Designing a nanobody against a metal-sulfur cluster biosynthetic enzyme

The target is a metal-sulfur cluster biosynthetic enzyme from Pseudonocardiaceae, or possibly one domain of it.

Target sequence: MELTERVREALNTIIDPCSVVAGAPVGLVDLGLVRQLTVTPAPDGAAVLVRIGVTEPACLMGASFVVRAKEVLDAIPEISTVDVGLDHAADWTPDDIAPAYQLRLAEVRSTRGPTTDRKT

Starting nanobody, numbered sequentially like the target: QVQLQESGGGLVQAGGSLRLSCAASGTISNIIFSGWYRQAPGKEREFVAAIDILDIRLYADSVKGRFTISRDNAKNTVYLQMNSLKPEDTAVYYCAVERSGGYYLGGSSYWGQGTQVTVSS

Backbone model:
């Protein structure tokens, strides 16, 4: 498995807490929050740059995603340097969600039904 | 609306301890993230610690091993135990929570007014 794909898999283990409430847990990659990922070879290992977006401009969880991303990437022995930061472009939309996860959300919404948690 | 009330700040000598509390009231269902942030004069607000709905606890590197976040769900209160305090921990500490709007159609962040922590050498 290529290092870039291993990096993406590691980042995707970071579960968005909003997705737990939605009933369909999802990682940062499938949520479309990995806005930039660059893996560059170097003599002493790879240099990895990651920019993480947020679902809302004032989202509190952005800093915690950066901390978690650094932790999961620091565990990869082939990486010598890790540069994780927030992407401040504020341009994420629900359309950035991976298509397979959008289908899961639609399925969960249809089976969950509003009758147990909502008045009609 | 979520109302956040912080307490526990104050003046302490280096090496000392403080315990911050953040009590949440109002519409507190679906709080998915509770955290502490701090801001020293002339610096950007920085992340300190958080606990999420999955009970995952996260800490900034500068506070790991010295600070502990915990939650009492019966009291809707989040705590930050700060041990081995240093002058560089001096800041206004803010409690913040995020409520989910569901299905990525919106969510809301709520902030406390902040409590001053001053660590003298």
């Amino acid at each position: 498995m290529e290092l870039t794909e291993r990096v993406r898999e590691a980042l995707n283990t970071i579960i968005d807490p909003c997705s737990v409430v939605a009933g369909a847990p999802v990682g940062l990659v499938d949520l479309g929050l990995v806005r930039q990922l660059t893996v560059t070879p170097a003599p002493d290992g790879a240099a990895v740059l990651v920019r993480i977006g947020v679902t809302e401009p004032a989202c509190l969880m952005g800093a915690s995603f950066v901390v978690r991303a650094k932790e999961v990437l620091d565990a990869i022995p082939e990486i010598s340097t890790v540069d994780v930061g927030l992407d401040h472009a504020a341009d994420w939309t629900p359309d950035d969600i991976a298509p397979a996860y959008q289908l899961r959300l639609a399925e969960v919404r249809s089976t969950r039904g509003p009758t147990t948690d909502r008045k009609t | 609306q979520v109302q956040l009330q912080e307490s526990g700040g104050g003046l302490v000598q280096a090496g000392g301890s403080l315990r911050l509390s953040c009590a949440a009231s109002g519409t507190i269902s679906n709080i998915i993230f509770s955290g502490w942030y701090r801001q020293a004069p002339g610096k950007e607000r920085e992340f300190v610690a958080a606990i999420d709905i999955l009970d995952i606890r996260l800490y900034a590197d500068s506070v790991k091993g010295r600070f502990t976040i915990s939650r009492d769900n019966a009291k809707n209160t989040v705590y930050l135990q700060m041990n081995s305090l240093k002058p560089e921990d001096t800041a206004v500490y803010y409690c913040a929570v995020e409520r989910s709007g569901g299905y990525y159609l919106g969510g809301s962040s709520y902030w406390g007014q902040g409590t001053q922590v001053t660590v003298s050498s």

Nobody has measured binding here, and every structure and effect described is a computed prediction.

Round 1. How does the D52S + S100W variant bind the target compared with the starting design?

Prediction: More weakly. Beforehand, the binder's D52 in CDR2 rests against target P17, and its S100 in CDR3 only grazes target C18. The variant has no reliable pose, so its contacts cannot be read. Tryptophan may be too bulky here, but either replacement could be responsible. The starting design remains the current lead.

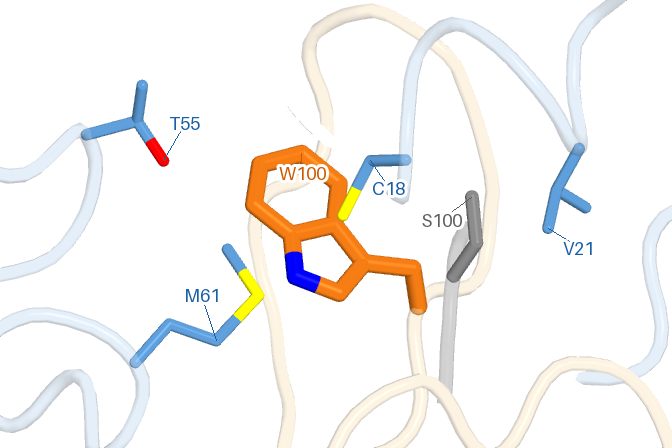
S100W near target C18, V21, T55 and M61, with the old side chain gray, the new one orange and target residues blue. Each close-up shows one of several predicted models, with close polar atoms joined by dashes; a bond that most other predictions lack is treated as absent in the text.

Round 2. Will the target be bound less tightly after F33Y + Y103G?

Prediction: No, about equally tightly. In CDR1, Y33 keeps the phenylalanine's contacts with target L60, M61 and S64 and adds a hydrogen bond to the L60 backbone. In CDR3, G103 gives up the tyrosine's packing and backbone hydrogen bond with target R109, while the binder's Y104 loses its hydrogen bonds to target D16 and S19. A gain may be offsetting a loss. Neither replacement is kept.

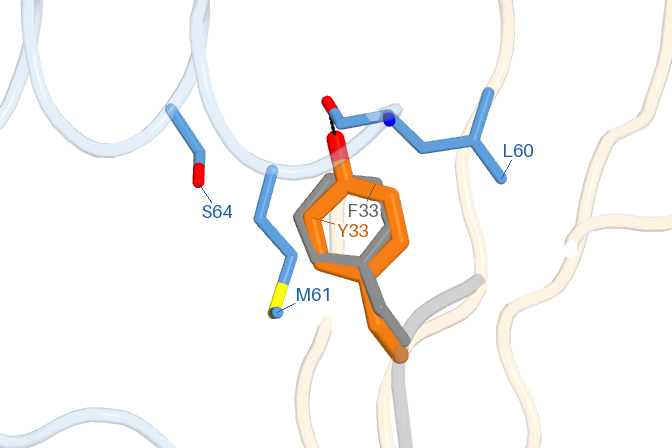
F33Y beside target L60, M61 and S64.

Round 3. Where does the D52P variant land relative to the current lead?

Prediction: Below it. The binder's aspartate lies against target P17, whereas the proline variant finds no dependable placement. Proline restricts the backbone and removes an amide hydrogen, which could distort CDR2. It is dropped.

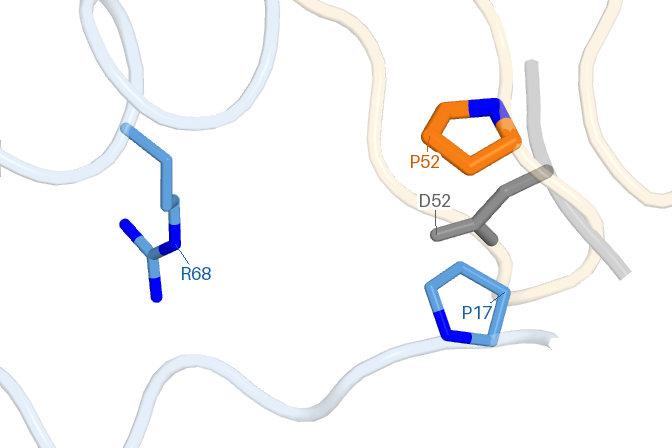
D52P with target P17 and R68.

Round 4. How does the I53F + G107Y variant bind compared with the current lead?

Prediction: It binds more weakly. In the lead, I53 in CDR2 meets target P17, and G107 in CDR3 just brushes target E56. With both aromatic rings added, the complex cannot be placed with confidence. Crowding is plausible at either site, and both replacements are discarded.

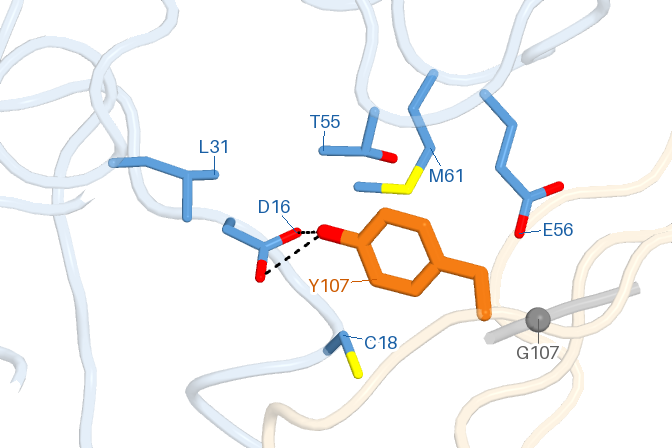
G107Y among target D16, C18, L31, T55, E56 and M61.

Round 5. Will the target be bound less tightly after N30M?

Prediction: No, about as tightly as before. The CDR1 asparagine hardly reaches target V21, while the longer, nonpolar methionine settles against it. In CDR3, the binder's Y104 and L105 gain nonpolar contacts, but Y104 loses its hydrogen bond to the backbone of target S19. These changes bring no clear benefit, and N30 stays.

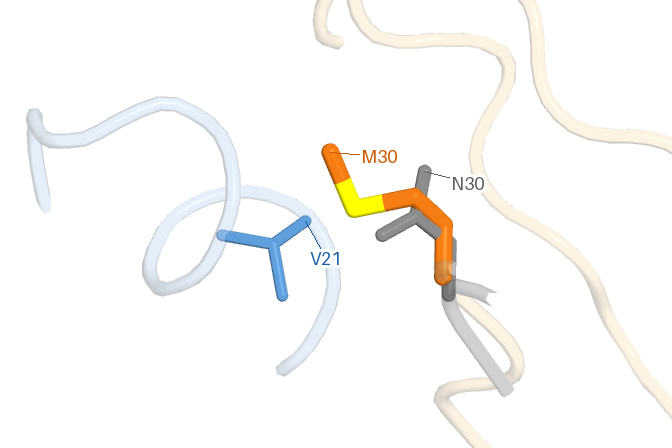
N30M next to target V21.

Round 6. Where does the E98L variant land relative to the current lead?

Prediction: Far above it. The CDR3 glutamate forms a hydrogen bond to the backbone of target L60, but it also holds a negative charge close to target E56. Leucine gives up the bond, removes the repulsion and nestles against target M61. The binder's L105 now touches target D16 and L31, with a backbone hydrogen bond to D16, while Y104 loses its own bond to D16 and I32 and D52 each shed some packing. Trading a repelled charge for a nonpolar contact probably explains the gain. This variant becomes the current lead.

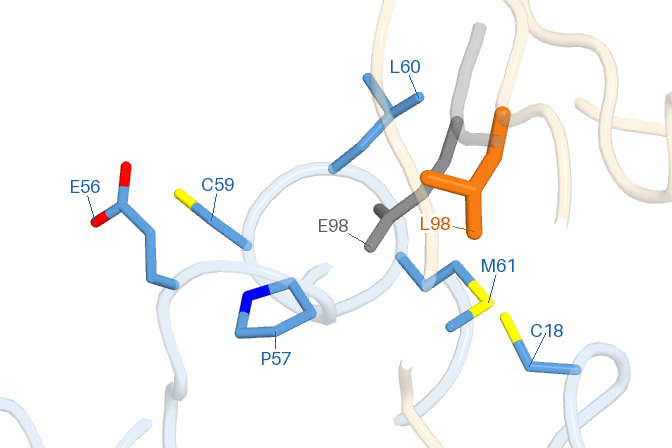
E98L among target C18, E56, P57, C59, L60 and M61.

Round 7. How does the S100G variant bind compared with the current lead?

Prediction: More weakly. In this lead, S100 of CDR3 fits against target C18 and V21, whereas glycine only skims C18. Some contacts appear elsewhere, but the binder's L105 loses its hold on target D16. The small serine side chain seems to fill space and steady the loop, so it is retained.

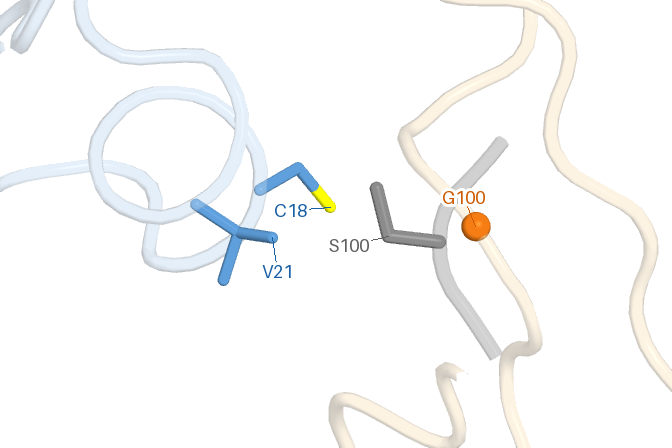
S100G beside target C18 and V21.

Round 8. Will the target be bound less tightly after D52I + Y103L?

Prediction: Yes, much less tightly. The light touch of the binder's D52 on target P17 disappears with isoleucine. In CDR3, L103 only brushes target C18, A22 and R109, much as the tyrosine does, and the binder's F33 slips off target S64. These modest changes do not explain so large a drop, nor show which replacement causes it. Both are dropped.

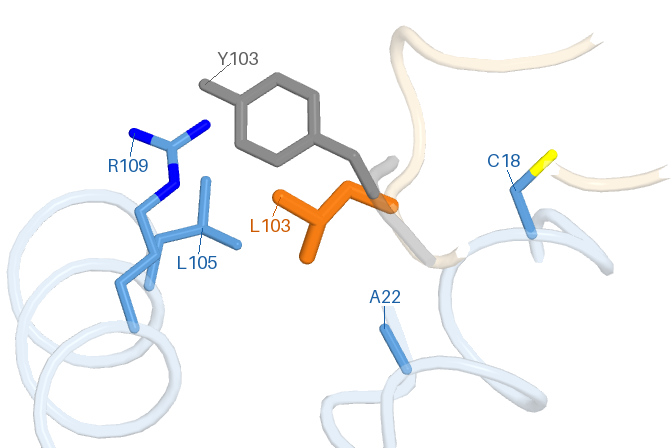
Y103L near target C18, A22, L105 and R109.

Round 9. Where does the L54H variant land relative to the current lead?

Prediction: Below it. The CDR2 leucine leans on target V20, but histidine finds no lasting contact. The pose shifts, separating binder L58 from target R68 and binder L105 from target L33. A polar ring is probably a poorer partner for valine than leucine is, and L54 stays.

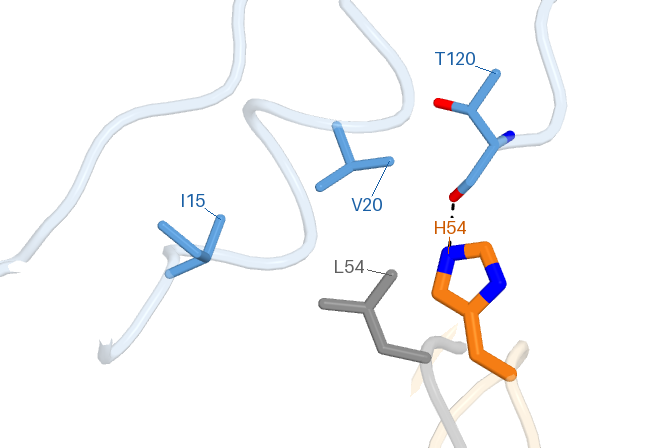
L54H with target I15, V20 and T120.

Round 10. How does the G102Y variant bind compared with the current lead?

Prediction: Far more weakly. The CDR3 glycine lies just within reach of target V21 and A22, while tyrosine makes no stable contact. Further along the loop, binder Y104 leaves target I97, and binder L105 loses its packing and hydrogen bond with target D16. The loop may need glycine's small size or backbone freedom. The lead is unchanged.

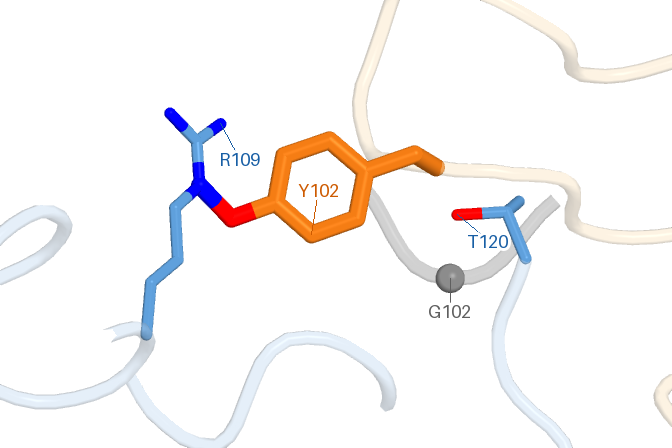
G102Y with target R109 and T120, the old binder laid onto the new pose.

Round 11. Will the target be bound less tightly after I56Q?

Prediction: Yes, less tightly. I56 in CDR2 rests on target R68, which glutamine scarcely reaches. Arginine has a hydrocarbon stem that may suit a nonpolar neighbor. The binder also loses the contact of S100 with target V21 and the hydrogen bond from its L105 to target D16. Isoleucine is kept.

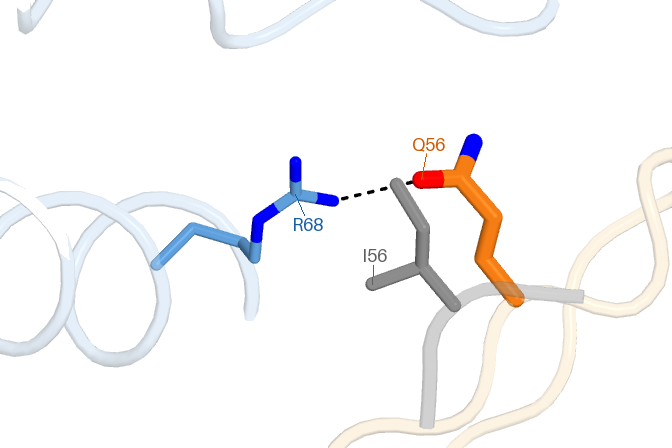
I56Q beside target R68.

Round 12. Where does the I32V variant land relative to the current lead?

Prediction: Above it. In CDR1, isoleucine touches target P17 and C18, and valine keeps both while also reaching V21. Elsewhere, binder F47 gains target S64, binder D52 gains P17 and binder L54 gains I15. Removing one carbon apparently lets the surrounding surfaces sit closer. The current lead now carries I32V + E98L.

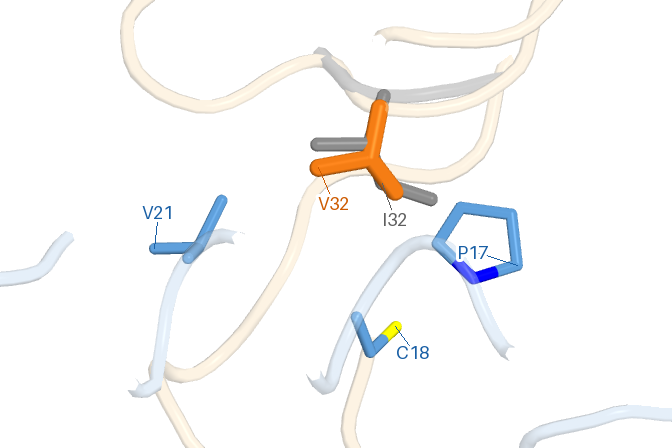
I32V against target P17, C18 and V21.

Round 13. How does the S109Q variant bind compared with the current lead?

Prediction: About as the lead does. Both side chains at this CDR3 position touch target L60, and glutamine adds a hydrogen bond to the backbone of target A58. That bond may do little more than replace one with water. The replacement is not adopted in this round.

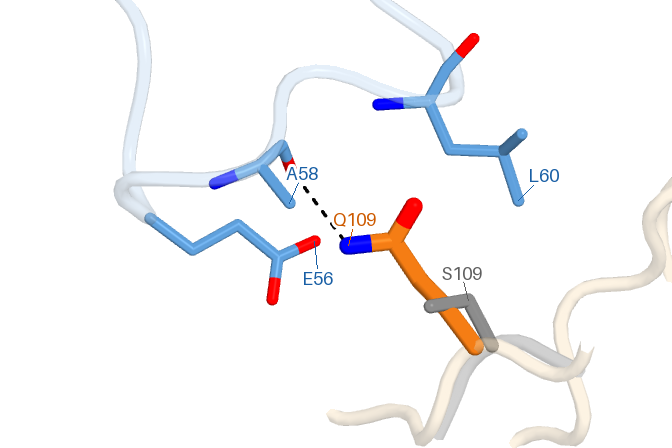
S109Q near target E56, A58 and L60.

Round 14. Will the target be bound less tightly after R99Q?

Prediction: No, about equally tightly. Neither arginine nor glutamine at this CDR3 position stays in contact with the target, which probably explains why removing the charge matters so little. R99 remains.

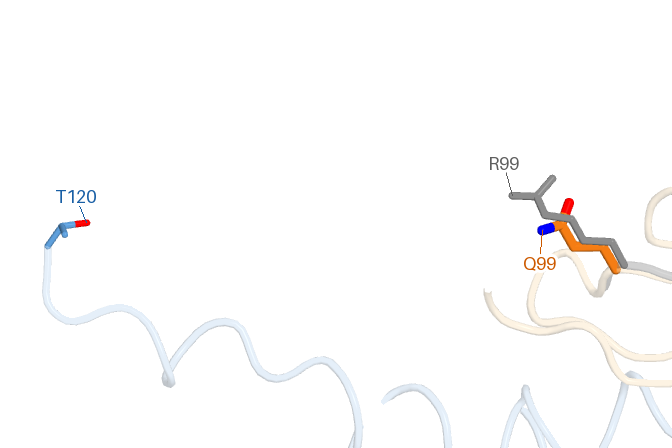
R99Q with target T120.

Round 15. Where does the D52V variant land relative to the current lead?

Prediction: Below it. Valine touches target P17 just as aspartate does, and binder L98 gains target L60. However, binder V32, F47 and L54 lose target C18, S64 and I15, respectively. Every variant lacking D52 has fared worse, which suggests that the aspartate helps shape CDR2 and position its neighbors. It stays.

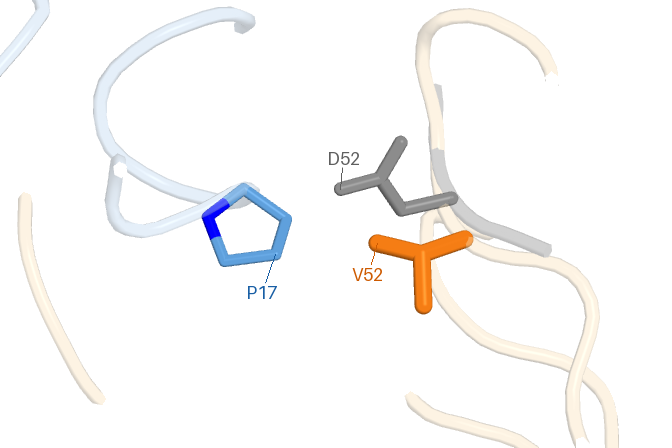
D52V beside target P17.

Round 16. How does the F33N variant bind compared with the current lead?

Prediction: Much more weakly. The CDR1 phenylalanine spans target L60, M61 and S64, and with asparagine no trustworthy pose emerges. A small polar side chain probably cannot cover this largely nonpolar patch. The replacement is discarded.

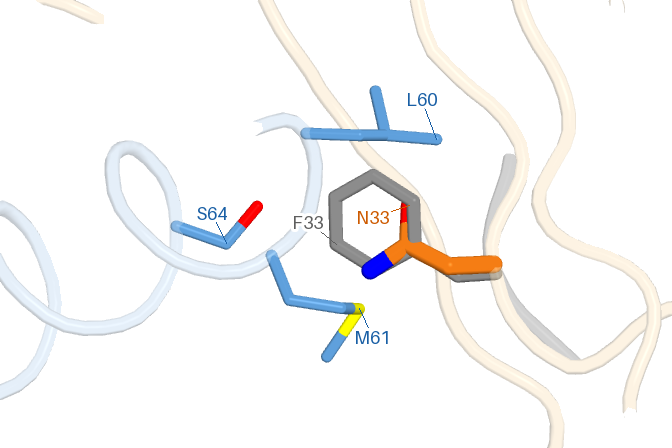
F33N with target L60, M61 and S64.

Round 17. Will the target be bound less tightly after F33M?

Prediction: Yes, far less tightly. Methionine keeps the ring's contacts with target L60 and S64 but misses M61. The binder's D52 and I53 also come away from target P17, and its F47 from S64. Since tyrosine appears tolerated in round 2, the site seems to need an aromatic ring, with nonpolar character alone falling short. F33 is retained.

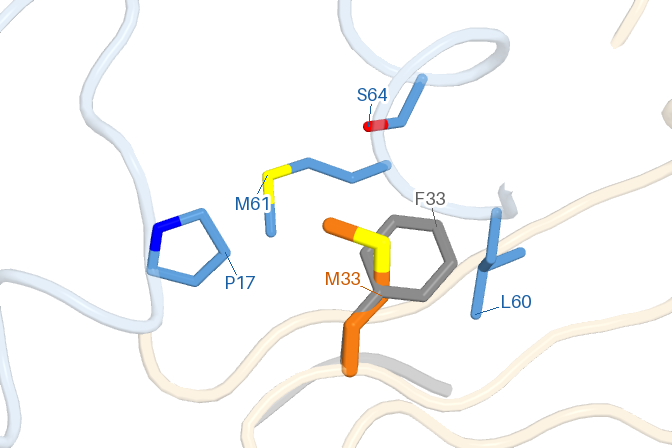
F33M near target P17, L60, M61 and S64.

Round 18. Where does the Y103N + S109Q variant land relative to the current lead?

Prediction: Above it. In CDR3, Y103 lies against target R109, whereas N103 forms a hydrogen bond to it, as does the backbone of binder G102. The binder's Q109 again touches target L60 and bonds to the A58 backbone, and its N30 gains target V21. S109Q alone makes little difference to the same lead, so the gain probably comes from Y103N or from the pairing. Both replacements are carried forward.

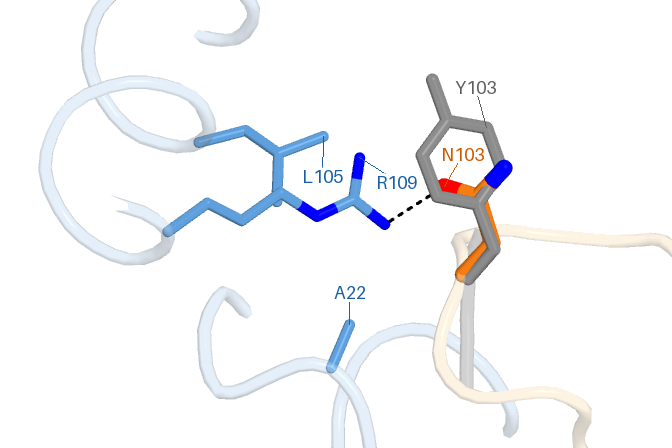
Y103N near target A22, L105 and R109.

The best design overall carries I32V + E98L + Y103N + S109Q. It has a confidently modelled interface and is predicted to bind far more tightly than the starting nanobody.

Final sequence: QVQLQESGGGLVQAGGSLRLSCAASGTISNIVFSGWYRQAPGKEREFVAAIDILDIRLYADSVKGRFTISRDNAKNTVYLQMNSLKPEDTAVYYCAVLRSGGNYLGGSQYWGQGTQVTVSS

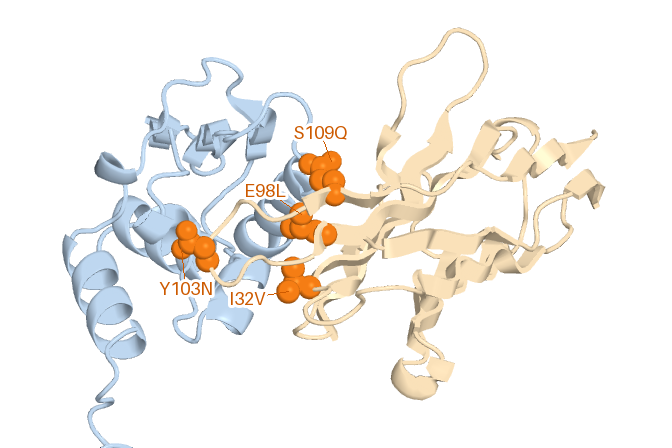
The whole final complex, with the target pale blue, the binder pale orange and the side chains that differ from the start as orange spheres.

What does this target want from a binder?

The predictions favor nonpolar cover for target L60 and M61, with an aromatic ring at binder position 33 and leucine at 98, where a negative charge would sit close to target E56. Binder Y37, A96 and W111 also surround L60, though they are never varied. Along target P17 to V21, the favored side chains are compact or aliphatic: V32, L54 and S100, with D52 preserved. Binder I56 is preferred to glutamine beside target R68.

In CDR3, the predictions favor glycine at 102 and, alongside Q109, asparagine at 103, giving hydrogen bonds to target R109. The backbone bond from binder L105 to target D16 also looks worth protecting, since several variants with weaker predicted binding lose it. Positions 30, 99 and 109 show little preference in the single replacements tried.

The changes to avoid, by these predictions, are removing the ring at 33, replacing D52, putting polar residues at 54 or 56, stripping the side chain from 100 and adding bulk at 102.